The binder covered a largely helical surface of a two-component system response regulator from Desulfuromonas sp. This surface comprised one face of a helix, the polar loop leading into it, and a neighbouring loop bearing a lysine. The binder, a 91-residue miniprotein, lay against it with two helices.

Target sequence: MERSRWPGMVRQLMAKTVLVVDDSASTRQTVTFVLGRSGYSVVAAIDGIDALRKIAEEPIDLIVTEVNMPNLSGVDFVEEVRKSEGCVDIPVIVLTIENDQKVRKRMKQLDCADWLEKPLKTESLLSSVESALANSGGKH

Starting binder sequence: PSAEEAREEARRLMERLRALAEEWLSEPDPLKHLDDVIQFVRAVLDVLEEDPEVTEEDIRRLRAFLEALEEYREKGGAPPEALLEALEELA

Folding the sequences together gives this model.
């Protein structure tokens, strides 16, 4: 393969699409920045309702979501994802300041692949996304 | 990418960071998302510190802004003038 004129050519050949769902503009930009530099395509949503619309509009390979969001919470959003044909198996990573063990247990029951605490560490996000994508589609 | 393209990309990143920070400070309660802003600034710093085209002066300004954000987190209340000054220094 010839090297492209733009540094992202190899990255695009391997691209997966990640949906980041968070009502914080700063968090959406951080995730977009970190994952975008590592070759992922990132779509952003401001809450669970917006996220459901984005999933209906384009293929999503992985979701990174907050728990505490207006309009539709992260728990309710993931519940809807798990009920929907065609997206029931999308890996979900939780990224949150939430520390309630009942919420964490509920997200585990909804088959979330990982639980990352804010403040986000770049290496933890990258490792979690890579691991979750490597394991996706193998669950039975 | 050329050295000029890399410097221009760093300038655009700094401009986006400043714009995000200005929008964040206009929110009714900046403390609500303060930790998320700190997180973004740290992520940007981590990348720019490894880029040879980024000037040492830009790194110092960004570190000063991060320090002002962390002091704001510690003290709470209204955004201090030192934070506003550090933001203005970003460009």
């Amino acid at each position: 393969m010839e090297r492209s004129r733009w540094p992202g050519m190899v990255r695009q050949l391997m691209a997966k699409t990640v949906l980041v769902v968070d009502d914080s503009a700063s968090t959406r930009q951080t995730v977009t920045f970190v994952l975008g530099r590592s070759g992922y395509s990132v779509v952003a949503a401001i809450d669970g309702i917006d996220a459901l619309r984005k999933i209906a509009e384009e293929p999503i390979d992985l979701i990174v979501t907050e728990v505490n969001m207006p309009n539709l919470s992260g728990v309710d959003f993931v519940e809807e994802v798990r009920k929907s044909e065609g997206c029931v198996d999308i890996p979900v990573i939780v990224l949150t300041i939430e520390n309630d063990q009942k919420v964490r247990k509920r997200m585990k029951q909804l088959d979330c692949a990982d639980w990352l605490e804010k403040p986000l560490k770049t290496e933890s996000l990258l490792s979690s996304v890579e691991s979750a994508l490597a394991n996706s589609g193998g669950k039975h | 990418p050329s050295a000029e393209e890399a410097r221009e990309e760093a300038r655009r990143l700094m401009e986006r960071l400043r714009a995000l920070a200005e929008e964040w400070l206009s929110e009714p309660d900046p403390l609500k998302h303060l930790d998320d802003v700190i997180q973004f600034v740290r992520a940007v710093l981590d990348v720019l510190e490894e880029d040879p085209e980024v000037t040492e002066e830009d790194i110092r300004r960004l570190r000063a802004f991060l320090e002002a954000l962390e002091e704001y987190r510690e003290k709470g209340g209204a955004p201090p003038e030192a934070l506003l000054e550090a933001l203005e220094e970003l460009a």

At the start, the binder's first helix placed L13 on target F33 and L20 on target S26 and Q29. Its second helix ran from H33, beside target S24, to V47, against target F33 and R37. All structures and effects on binding described here were computed, not measured.

## Step 1: D36E

D36E lowered predicted affinity. The second-helix aspartate had hydrogen-bonded to target S24 and T27 and formed a salt bridge with target K118; the glutamate variant could not be placed confidently. Since the charge was unchanged, the extra methylene probably spoiled the spacing.

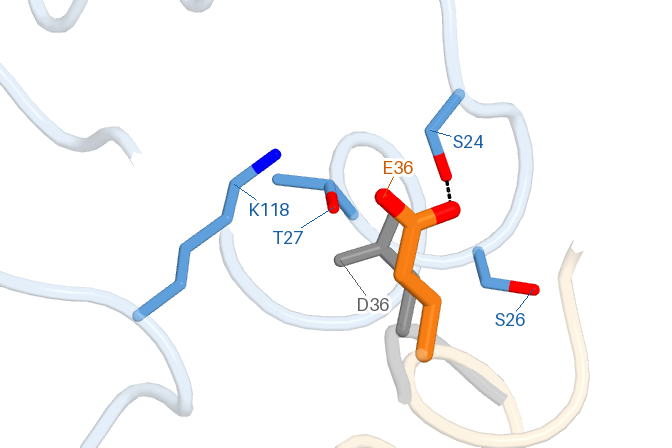
D36E beside target S24, S26, T27 and K118, with the old side chain gray, the new one orange and target residues blue. Throughout, dashed lines are the polar contacts of just the one model drawn; the text counts only contacts that most of the models share.

## Step 2: K32R+Q39L

Predicted affinity fell with K32R+Q39L. In the second helix, K32 had only grazed target D23, while Q39 had packed against target T30 and L120 and hydrogen-bonded to the L120 backbone. No reliable pose emerged, and this step alone could not separate the two mutations.

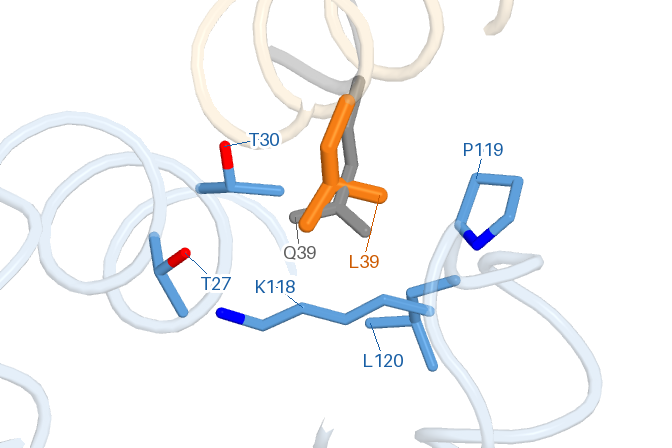
Q39L near target T27, T30, K118, P119 and L120.

## Step 3: Q39L

Q39L alone also reduced predicted affinity and left the pose uncertain. Leucine's side chain cannot hydrogen-bond to the target's L120 backbone, a plausible reason for the loss.

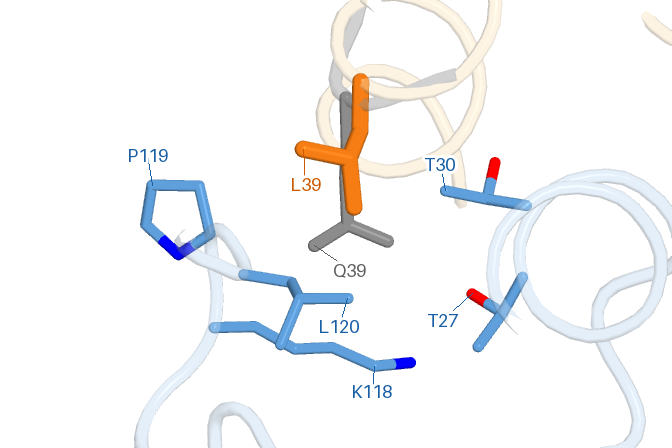
Q39L with target T27, T30, K118, P119 and L120.

## Step 4: F40L

With F40L, predicted affinity dropped. The second-helix phenylalanine had rested on target Q29, T30 and F33. The variant lacked a dependable pose; in this setting, the smaller leucine may have covered that patch too poorly.

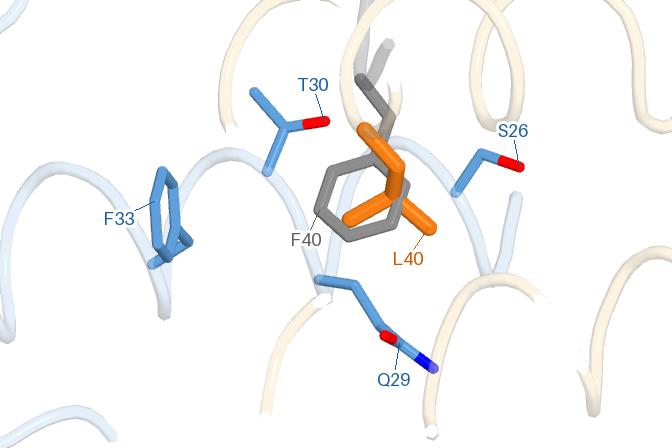
F40L laid onto the earlier pose, beside target S26, Q29, T30 and F33.

## Step 5: Q39S

Q39S raised predicted affinity and became the running best. Serine gave up glutamine's packing on target T30 and L120 but kept a hydrogen bond to the L120 backbone, while binder D36 gained packing against target K118. A small polar group apparently supplied the bond with less crowding.

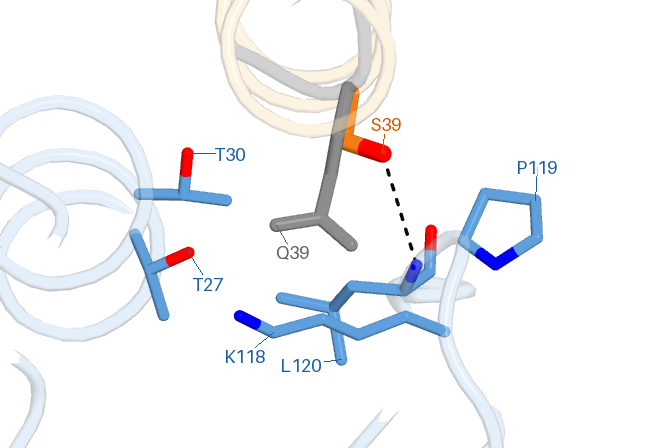
Q39S near target T27, T30, K118, P119 and L120.

## Step 6: R16F

Predicted affinity fell sharply with R16F, which had no trustworthy pose. The first-helix arginine had scarcely reached target Q29, so lost contacts offered little explanation. A rigid aromatic ring may have suited this polar edge poorly.

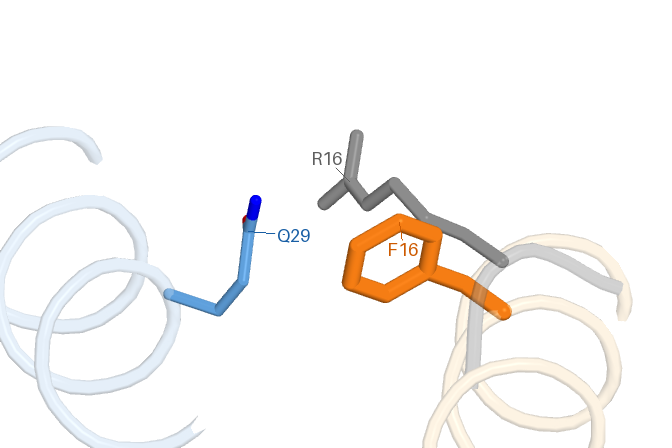
R16F beside target Q29.

## Step 7: V47T

V47T left predicted affinity about the same, and valine was retained. Threonine packed against target F33 and R37 just as valine had. The two have similar branched shapes, and the hydroxyl brought no evident advantage.

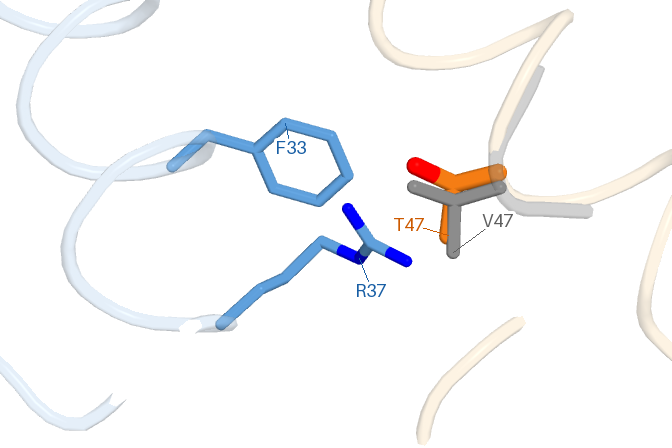
V47T against target F33 and R37.

## Step 8: F40L

F40L, now in the S39 background, caused a large fall in predicted affinity. Here F40 had packed on target Q29, T30 and F33, with a backbone hydrogen bond to T30. The leucine variant again could not be positioned reliably, suggesting that this design still depended on the ring.

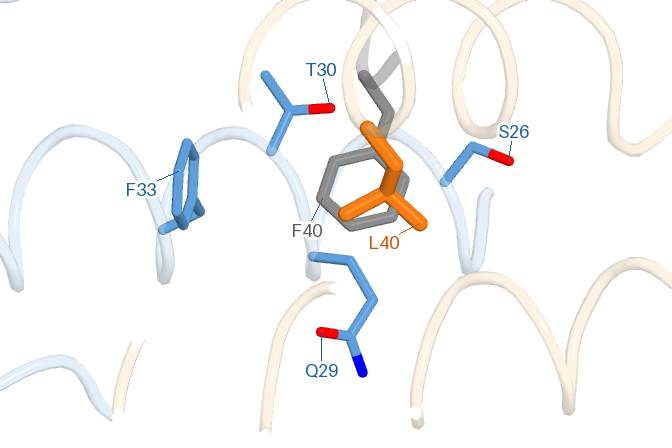
F40L overlaid on the earlier pose, with target S26, Q29, T30 and F33.

## Step 9: S39Y

Predicted affinity declined with S39Y. Serine had hydrogen-bonded to the target's L120 backbone, whereas the tyrosine variant's pose was unresolved. Tyrosine also carries a hydroxyl, but at the end of a bulky ring that probably could not present it in the same place.

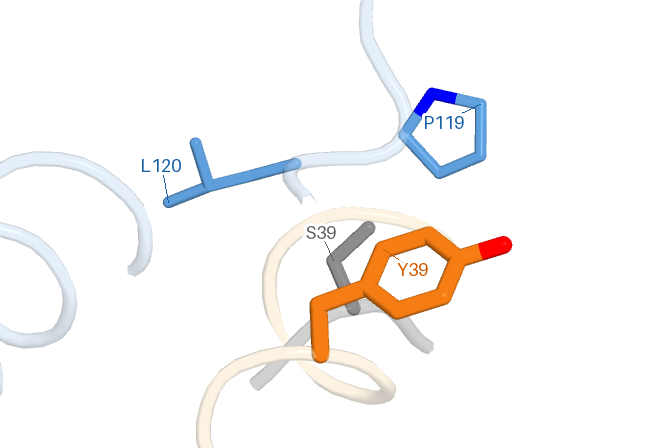
S39Y beside target P119 and L120.

## Step 10: F40R

F40R lowered predicted affinity greatly, leaving no convincing pose. It put a flexible, charged side chain where the ring had met target Q29, T30 and F33. Burying a charge without an acidic partner would be costly, a likely cause here.

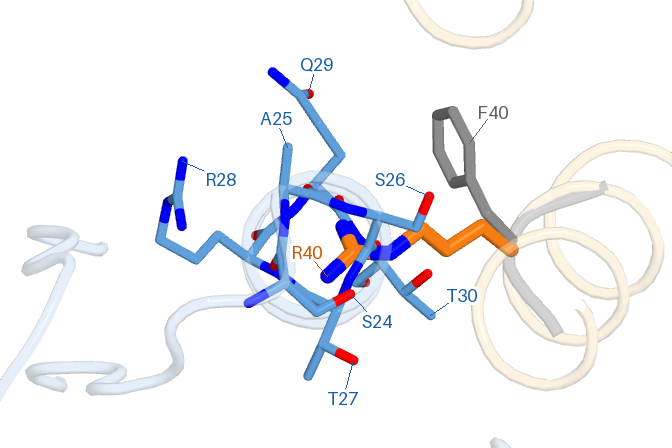
F40R laid onto the earlier pose, alongside target residues S24 through T30.

## Step 11: V37S

A steep fall in predicted affinity followed V37S, and the pose became uncertain. The second-helix valine had only brushed target S26, too little to explain the loss. Its hydrophobic bulk may instead have supported the binder's own packing.

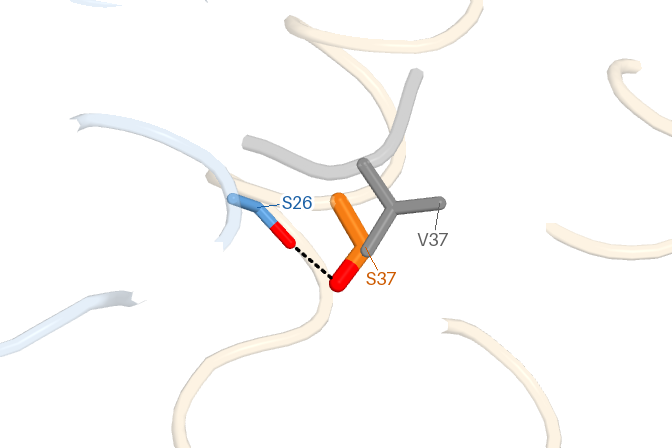
V37S near target S26.

## Step 12: V44I

Predicted affinity rose with V44I, which was carried forward. Valine had packed against target F33 from the second helix, yet isoleucine hardly reached it, and the backbone hydrogen bond from binder F40 to target T30 disappeared. These contacts did not explain the gain.

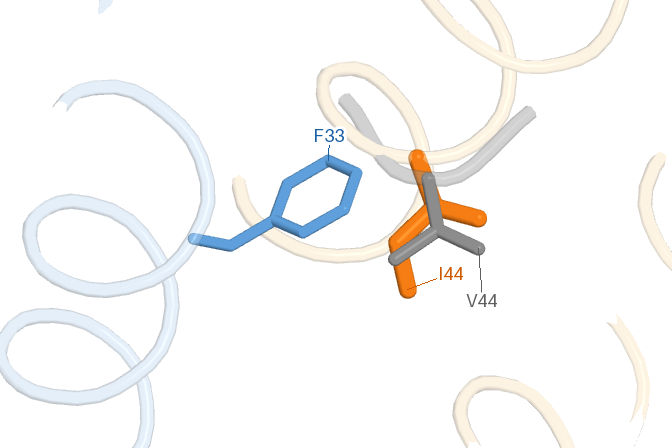
V44I beside target F33.

## Step 13: L13F+D46E

L13F+D46E brought predicted affinity far down. L13 had packed on target F33, while second-helix D46 had made only marginal contact with target T122. The larger ring may have crowded target F33, but with no dependable pose and neither mutation tested alone, the cause remained open.

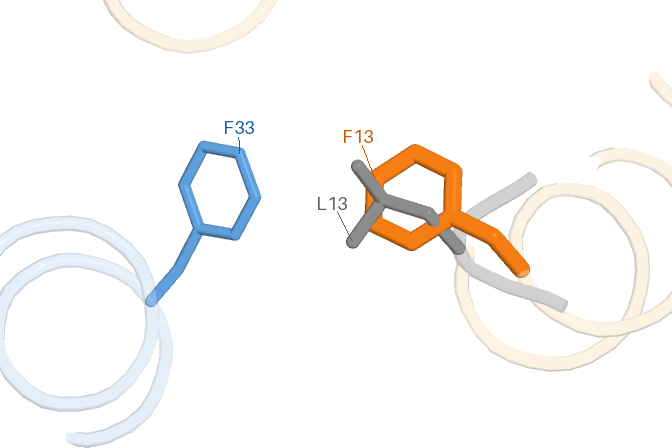
L13F overlaid on the earlier pose, next to target F33.

## Step 14: D36Q+S39N

Predicted affinity dropped heavily with D36Q+S39N, and the variant could not be placed with confidence. Glutamine removed the charge that paired with target K118 and lengthened the side chain that bonded to target S24 and T27. Asparagine enlarged the residue facing the target's L120 backbone. Either change could have contributed.

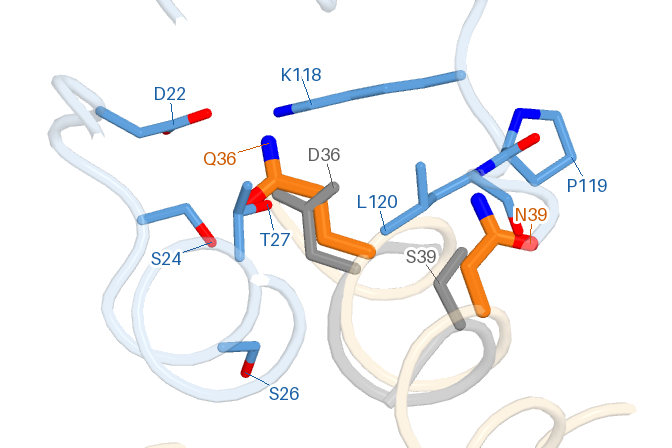
D36Q+S39N laid onto the earlier pose, with target D22, S24, S26, T27, K118, P119 and L120.

## Step 15: A43V

A43V increased predicted affinity and joined the running best. From the second helix, alanine had packed on target F33; valine kept that contact and also reached target T30. Its additional methyl groups seemingly filled spare room against the target helix.

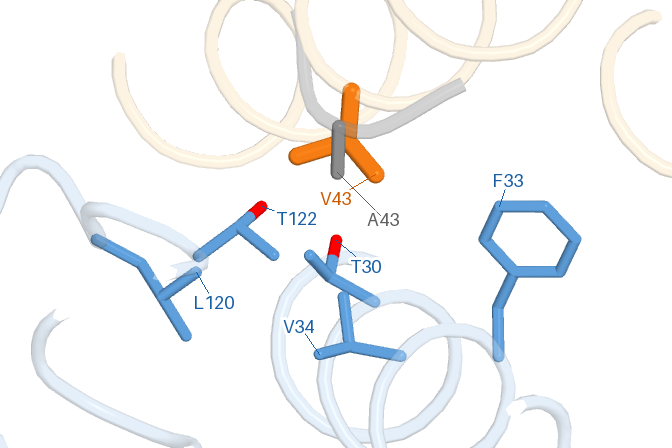
A43V near target T30, F33, V34, L120 and T122.

## Step 16: V37M

Predicted affinity climbed with V37M, and the mutation was kept. Methionine, like valine, only skimmed target S26, but binder L20 gained packing on target A25. Together with the serine result, this suggested that hydrophobic bulk here helped indirectly, perhaps by positioning the binder's helices.

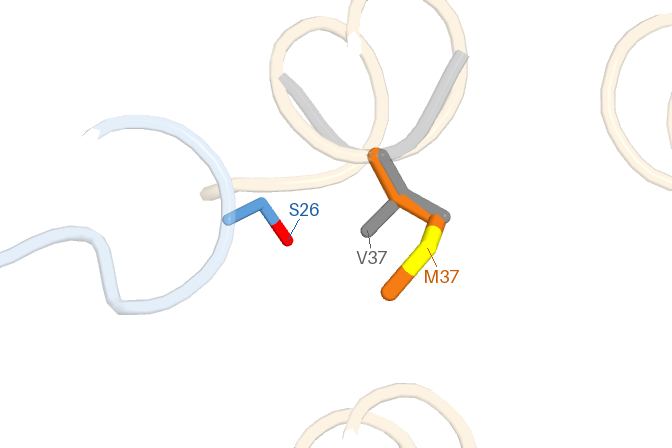
V37M near target S26.

## Step 17: L20V+F40L

L20V+F40L raised predicted affinity and became the running best. V20 kept leucine's contacts with target A25, S26 and Q29. L40 retained target Q29 and T30 but exchanged F33 for S26. Elsewhere, binder R16 packed on target Q29, and binder E9 and E50 formed salt bridges with target R37.

F40L had lowered predicted affinity in earlier backgrounds, but it now came with V20, M37, V43 and I44. These changes may have let the helices settle differently around leucine. Neither mutation was isolated in this background, so the gain belonged to the pair.

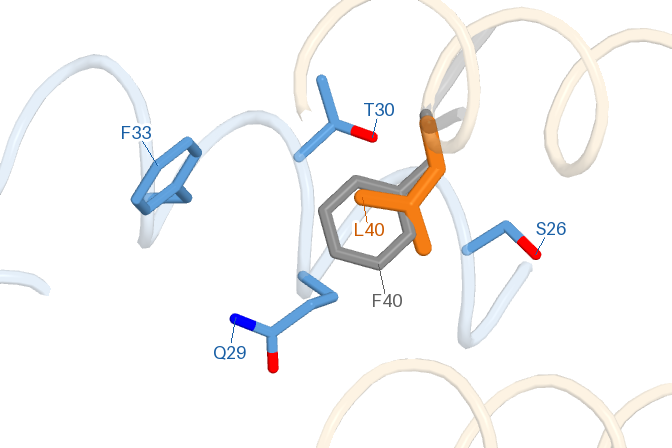
F40L beside target S26, Q29, T30 and F33.

## The resulting design

The best design overall carried L20V+V37M+Q39S+F40L+A43V+V44I. Its predicted affinity was far above that of the start, and its interface was modelled confidently.

Final binder sequence: PSAEEAREEARRLMERLRAVAEEWLSEPDPLKHLDDMISLVRVILDVLEEDPEVTEEDIRRLRAFLEALEEYREKGGAPPEALLEALEELA

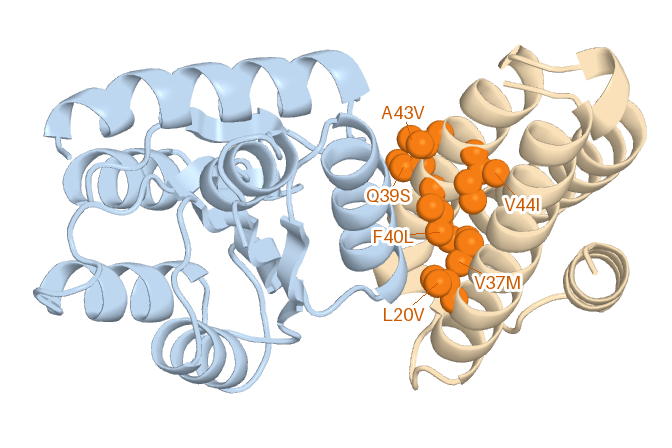
The final complex, with the target pale blue, the binder pale orange and side chains differing from the start shown as orange spheres.

## What the predictions favored

Along the target helix, the predictions favored closely fitted hydrophobic side chains. Binder L13, V43 and V47 covered target F33, with threonine tolerated at 47, while V20, M37 and L40 covered target A25, S26, Q29 and T30. Isoleucine was preferred to valine at binder position 44, for unclear reasons. Position 40 needed a hydrophobic residue whose preferred size apparently depended on its neighbours.

At the target's loops, short polar side chains fared best. Binder D36 engaged target S24, T27 and K118, despite lying near the like-charged target D22. Serine was favored at binder position 39, although its hydrogen bond was no longer evident in the final model.

Complementary charges bordered the final interface: binder E9 and E50 paired with target R37, binder E23 with target R28, and binder K32 with target D23. Binder R16 and H33 added hydrogen bonds to target Q29 and D23, respectively.

The predictions argued against lengthening binder D36, leucine or tyrosine at 39, arginine at 40, serine at 37 and phenylalanine at 16, even where the original side chain made little contact with the target.